Fitting a helical minibinder to glutamate mutase sigma subunit 2

The site on glutamate mutase sigma subunit 2 posed a problem of mixed chemistry. Greasy helix and loop surfaces lay beside an arginine and several acidic residues, so a binder had to cover nonpolar atoms without stranding charges. All structures here were computed, and every effect on binding is a prediction drawn from them.

Target sequence: MRTVILGVIGSDAHVVGITILERAFEAAGFNVVNLGVQSSQSEFIDAADEHDAEAILVSSLYGHAEQDCQGFQQQINEAGLDVTTYIGGNLAVGQDSFEETRETFKALGFDRVFNSETDPEEAIEALKADLGHRSREEASSEKVQLGS

Starting binder sequence: SEEREEMLRSFFINQKNIINYLIRVIKKDGDSEYDLESLDIIRELLLEMEEFFEEEGGSEEVFDYISEKLEEVDDLYAEVEKKYEAQQ

Backbone model:
Amino acid sequence: MRTVILGVIGSDAHVVGITILERAFEAAGFNVVNLGVQSSQSEFIDAADEHDAEAILVSSLYGHAEQDCQGFQQQINEAGLDVTTYIGGNLAVGQDSFEETRETFKALGFDRVFNSETDPEEAIEALKADLGHRSREEASSEKVQLGS
Amino acid sequence: SEEREEMLRSFFINQKNIINYLIRVIKKDGDSEYDLESLDIIRELLLEMEEFFEEEGGSEEVFDYISEKLEEVDDLYAEVEKKYEAQQ
Repeated sequence: MRTVILGVIGSDAHVVGITILERAFEAAGFNVVNLGVQSSQSEFIDAADEHDAEAILVSSLYGHAEQDCQGFQQQINEAGLDVTTYIGGNLAVGQDSFEETRETFKALGFDRVFNSETDPEEAIEALKADLGHRSREEASSEKVQLGS
Repeated sequence: SEEREEMLRSFFINQKNIINYLIRVIKKDGDSEYDLESLDIIRELLLEMEEFFEEEGGSEEVFDYISEKLEEVDDLYAEVEKKYEAQQ
């Protein structure tokens, strides 16, 4: 069973929806470690390390996500984690288009960026594909390496 | 403000999509105590959303959705409970 970390980053204290998002990912077959709200970068990283998580799923509700995620990928790398990273929710500030928002968070190091209108099934299917692909790549690489 | 109103609408759409997804899953396959618990959680969150949007100034669309889904959740709970009990 694949373990993922889920939480709302920053100082956002609104709890509506994070619990139901957890249930959605659990129904899809994931083991979810739900950090709740008001989670720091270090809390995400510590939980991912403690639970040997394969992915970190970040939610943001108030449009402060860019500031809250500054340096996050660097901290993940310094902790030695090899995880898939998603971010979603209410990410835009002002009149930024979704494409501009997506480029911003991709530049911050996220593997995938979802807007508030994304059907959660799309994110769930993407995660299954991303984590399944990693398993196949590891198996193939191991066999090639050993054949030499 | 205009920015805050837009944020609240985006938040509502996000929550609506997640709630609708989970209800859809339970309608398809729901027959367990876990599914009954999920419906209780959805109900609680719909009530929390109602209080939140009453305070923040939600639109008629928001309250219509919540009212409609509370009824749908109650109906679905009864249906799933019947299936669960039939398996005992």

The 88-residue binder met the target with two helices, the first carrying positions 7 to 24 and the second positions 34 to 52. Each trial altered the parent sequence, meaning the best design up to then. Changes came in pairs, so every explanation is an inference.

Trial 1 made I18V+Y21R. Ile18 had touched the target's Ile20, Leu21 and Pro120, and Tyr21 its Ala24, Pro120, Glu121 and Ile124. The modelled interaction became far weaker. No reliable pose emerged, perhaps because a shorter side chain and a new charge covered this largely nonpolar patch poorly.

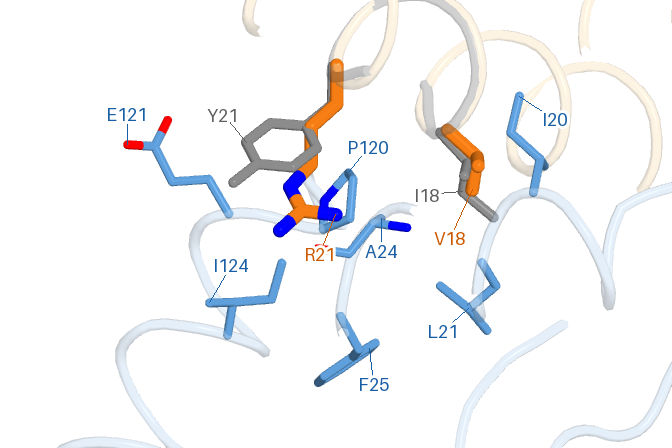
I18V+Y21R overlaid on the parent's pose near Ile20, Leu21 and Pro120, with old side chains gray, new ones orange and target residues blue. Throughout, dashed lines are the polar contacts of just the one model drawn; a bond that most other predictions lack is treated as absent in the text.

Trial 2, N14I+Y21I, replaced the same tyrosine and an asparagine hydrogen-bonded to the backbone of target Ser116. It scored far below the parent sequence. The binder's placement was uncertain; isoleucine could supply neither that bond nor a broad ring.

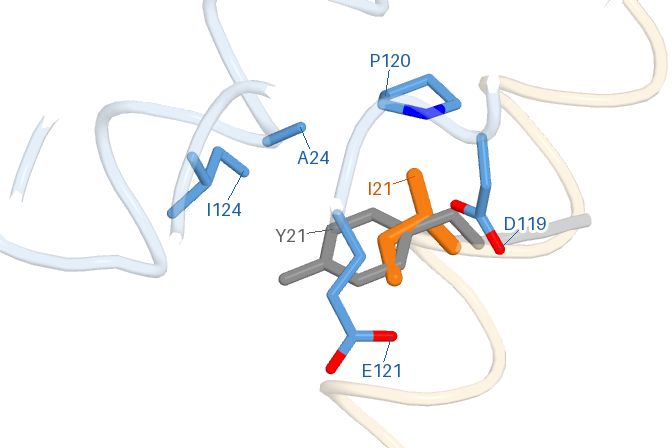
Y21I beside target Ala24, Pro120, Glu121 and Ile124.

In trial 3, Y21W+E37F exchanged that tyrosine and a glutamate salt-bridged to target Arg23. The modelled interaction weakened. Trp21 reached target Asp119 but missed Ile124, and Phe37 merely rested against Arg23. Binder Arg24 also lost its bridge to target Glu121, and new hydrogen bonds from binder Asn17 apparently did not compensate.

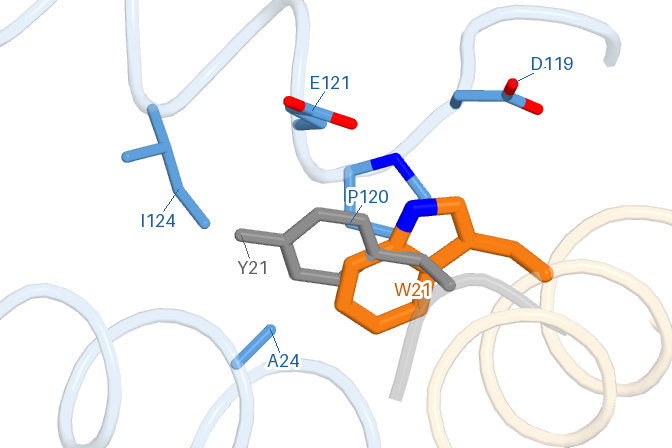
Y21W among target Ala24, Asp119, Pro120, Glu121 and Ile124.

Trial 4 tested R24F+Y34D. Arg24 had paired with target Asp119 and Glu121, while Tyr34 had hydrogen-bonded to target Arg23 and Glu26. This design fell far below its parent and had no dependable pose. Phenylalanine could not balance acids, and aspartate may have been repelled by Glu26.

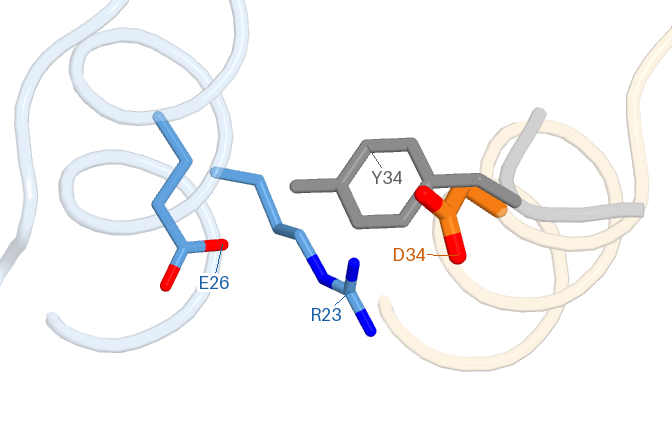
Y34D near target Arg23 and Glu26.

Trial 5 introduced M7L+E48S, where Met7 had leaned on target Tyr62 and Glu48 had grazed target Val16. The modelled interaction was essentially unchanged. Leu7 touched target Asn90 instead and Ser48 held no lasting contact, suggesting tolerant positions.

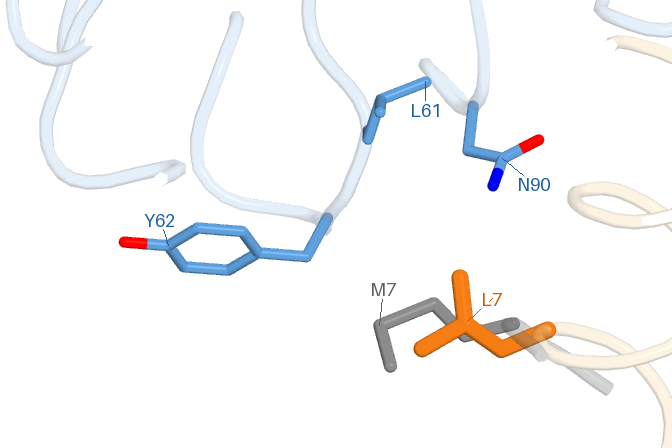
M7L near target Leu61, Tyr62 and Asn90.

Trial 6, N17Q+I19R, replaced an asparagine bonded to the backbone of target Glu117 and an isoleucine without a steady partner. The modelled interaction grew much weaker. No trustworthy pose remained to explain why, though the arginine may have been unwelcome near the target's nonpolar helix face.

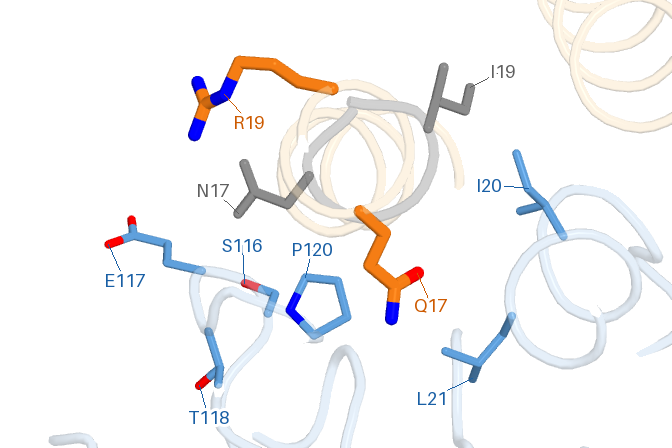
N17Q+I19R overlaid on the parent's pose near target Ile20, Leu21 and Glu117.

With S10I+Y21S, trial 7 altered a serine that brushed target Asn90 and Ser116, along with the tyrosine over target Pro120. The design scored below the parent sequence. Ile10 settled on Asn90, while Ser21 kept Pro120 and hydrogen-bonded to target Glu121 but no longer reached Ala24 or Ile124. One polar bond was probably poor payment for the ring's coverage.

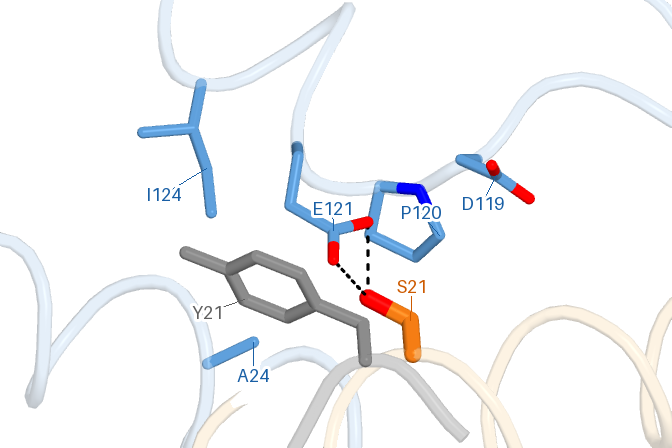
Y21S beside target Ala24, Pro120, Glu121 and Ile124.

Trial 8 made N14Q+L45F. Asn14 had bonded to target Ser116, and Leu45 had lain against target Val16 and Ile20. The modelled interaction became far stronger, making this the parent sequence. Gln14 still touched Ser116 without the hydrogen bond, and Phe45 extended its reach to target Val15 and Gly17. Binder Phe11 also gained Val15. Fuller burial of this nonpolar loop was a plausible reason, although neither change was tested alone.

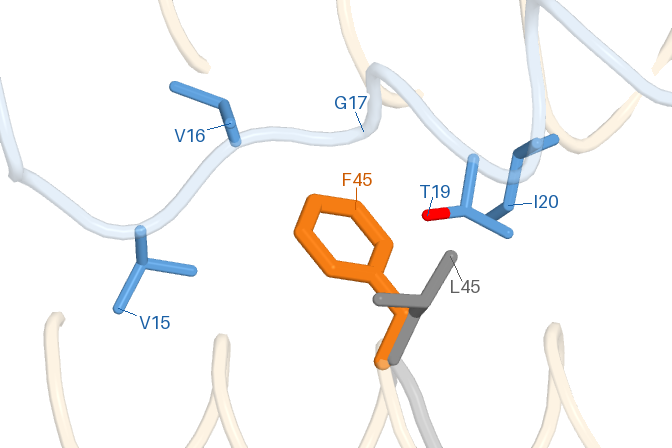
L45F against target Val15, Val16, Gly17 and Ile20.

Trial 9 tried L22F+E37Q, replacing a leucine on target Ile20 and Arg23 and the glutamate paired with that arginine. It scored far below the new parent. Phe22 added target Ala24 and Ala27, but neutral Gln37 scarcely met Arg23. The missing salt bridge, or crowding by the ring, may have outweighed the extra surface.

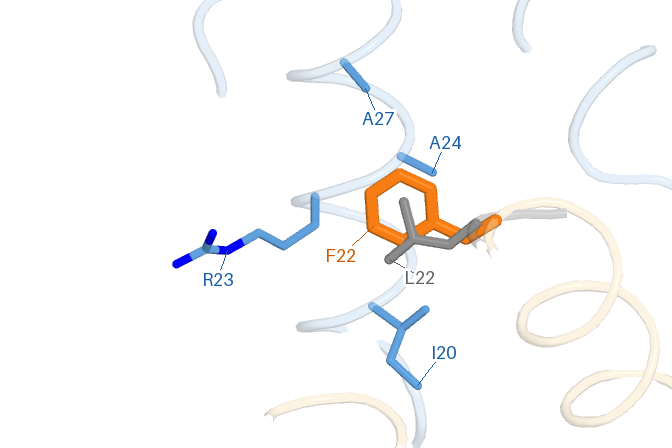
L22F beside target Ile20, Arg23, Ala24 and Ala27.

In trial 10, Q14Y+Y21W enlarged the residues facing target Ser116 and Pro120. A much weaker modelled interaction followed. Tyr14 hydrogen-bonded to target Ser59 and reached Leu61 and Gly89, while Trp21 again missed Ile124. Binder Ile13 and Leu22 each lost a contact, hinting that the bulk disturbed the seating of the first helix.

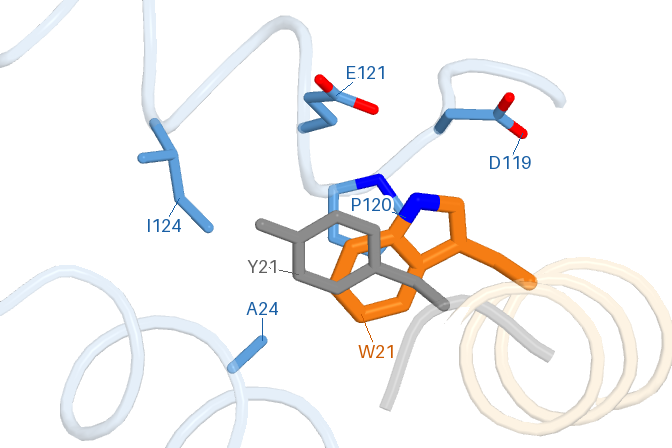
Y21W near target Asp119, Pro120, Glu121 and Ile124.

Trial 11, M7F+N17L, replaced the methionine on target Tyr62 and the asparagine bonded to the backbone of target Glu117. It scored above its parent and was carried forward. Phe7 covered both Tyr62 and target Leu61, and Leu17 lay against Glu117. Even an acidic residue offers methylene groups to pack against, and added nonpolar contact may have more than repaid the lost bond.

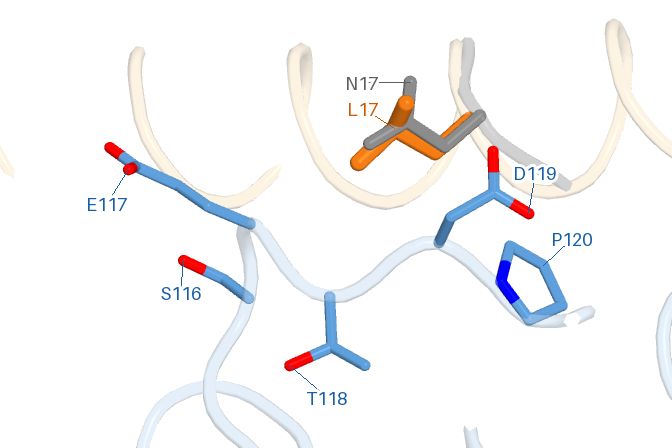
N17L beside the target loop around Glu117.

Trial 12 made I19V+S38A. Ile19 by then touched target Ile20, and Ser38 hydrogen-bonded to target Arg23. The modelled interaction weakened sharply. Both smaller residues only skimmed their partners, and binder Gln15 lost its bond to the backbone of target Gly17. The trimming seemed to loosen neighboring contacts too.

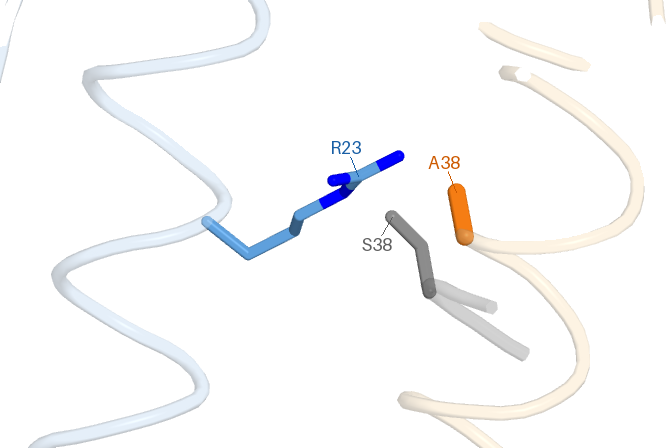
S38A next to target Arg23.

Trial 13 brought Y34W+F52Y. Tyr34 had engaged target Arg23 and Glu26, and Phe52 had rested on target Val15. The modelled interaction strengthened, and this became the parent sequence. Trp34 kept both partners and added target Ala27, whereas Tyr52 only brushed target His14 and Val15. The indole, a wider ring that can still donate a hydrogen bond, was the likelier contributor.

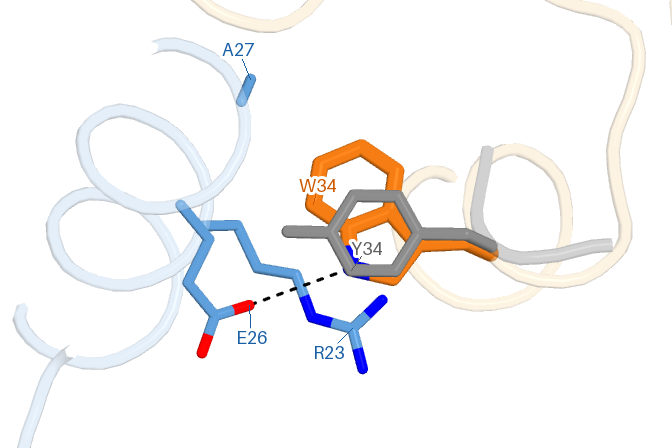
Y34W against target Arg23, Glu26 and Ala27.

Trial 14, L22I+R24Y, changed the leucine on target Ile20 and Arg23 and the arginine bridging target Asp119 and Glu121. The result scored below the parent. Ile22 traded Arg23 for target Ala24, and Tyr24 found no stable partner. As in trial 4, the acids were left without their countercharge, a likely cost.

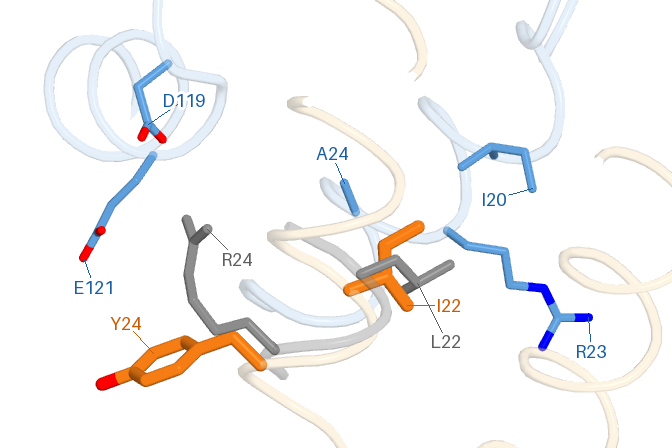
L22I+R24Y near target Ile20, Arg23, Asp119 and Glu121.

Trial 15 combined S10T+L22I, changing the same leucine and the serine at the fringe of target Asn90 and Ser116. The modelled interaction turned far weaker. Thr10 remained marginal, and Ile22 kept its partners while adding target Ala24, but binder Gln15, Ile18 and Ile42 each lost a contact. Branching near the backbone may have shifted the helix, though the changed residues' own contacts did not explain the drop.

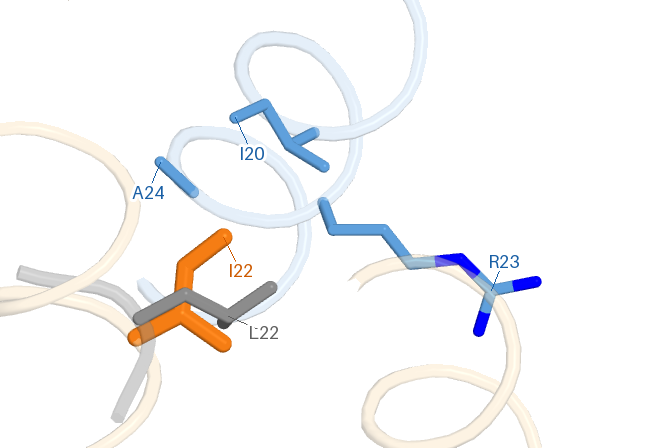
L22I beside target Ile20, Arg23 and Ala24.

Trial 16 tested F7Y+E48N. Phe7 had covered target Leu61 and Tyr62, and Glu48 had grazed target Val15. The design scored about level with the parent, which was retained. Tyr7 exchanged Leu61 for target Asn90 and Asn48 stayed peripheral, again suggesting latitude at both positions.

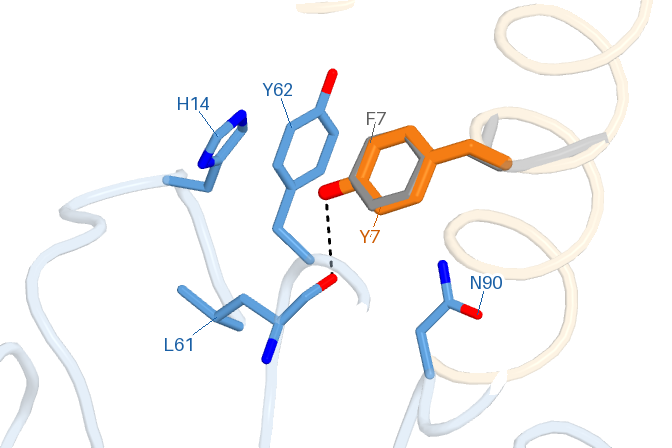
F7Y near target Leu61, Tyr62 and Asn90.

In trial 17, R9G+S38Q replaced an arginine lacking steady target contact and the serine bonded to target Arg23. It came out far below the parent. Gly9 made no lasting contact, Gln38 hardly reached Arg23, and binder Phe11 and Gln15 lost contacts. Glycine may have destabilized the helix, while glutamine, like alanine before it, did not reproduce the serine's bond.

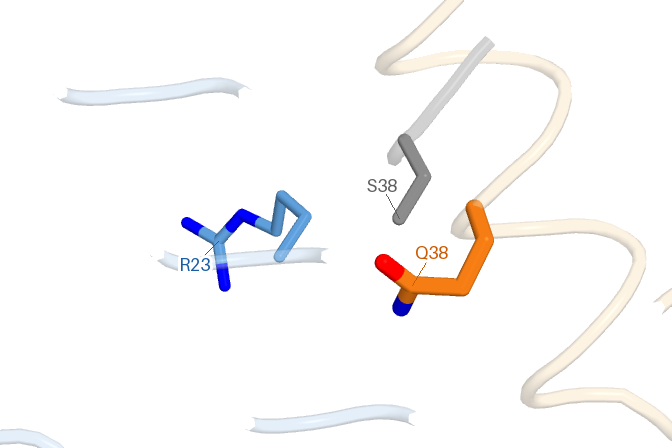
S38Q next to target Arg23.

The best design came from trial 13 and carried M7F+N14Q+N17L+Y34W+L45F+F52Y. It scored far above the starting binder, with a confidently predicted interface.

Final binder sequence: SEEREEFLRSFFIQQKLIINYLIRVIKKDGDSEWDLESLDIIREFLLEMEEYFEEEGGSEEVFDYISEKLEEVDDLYAEVEKKYEAQQ

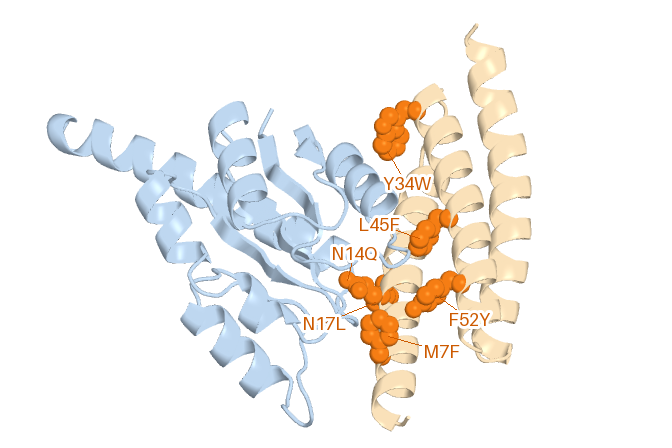
The final complex, with the target pale blue, the binder pale orange and side chains that differ from the start as orange spheres.

The predictions favored broad nonpolar cover from the binder: Phe45 and Phe11 at the target's Val15 loop, Phe7 by its Leu61 and Tyr62, and Ile18, Leu22 and Ile42 around its Ile20. Along the target's Ser116 and Glu117, they favored the moderately sized Gln14 and Leu17. Binder position 21 appeared to need tyrosine to span target Ala24, Pro120 and Ile124, since every design replacing it scored lower.

The favored polar contacts were specific. Target Arg23 was held by an acid at binder position 37, a small hydroxyl at 38 and a ring at 34 that also bonded to target Glu26. Target Asp119 and Glu121 were matched by binder Arg24. The predictions argued against removing these partners, shrinking Ile18 or Ile19, substituting Leu22, or adding bulk merely to touch more residues, with the caution that each change was judged alongside another.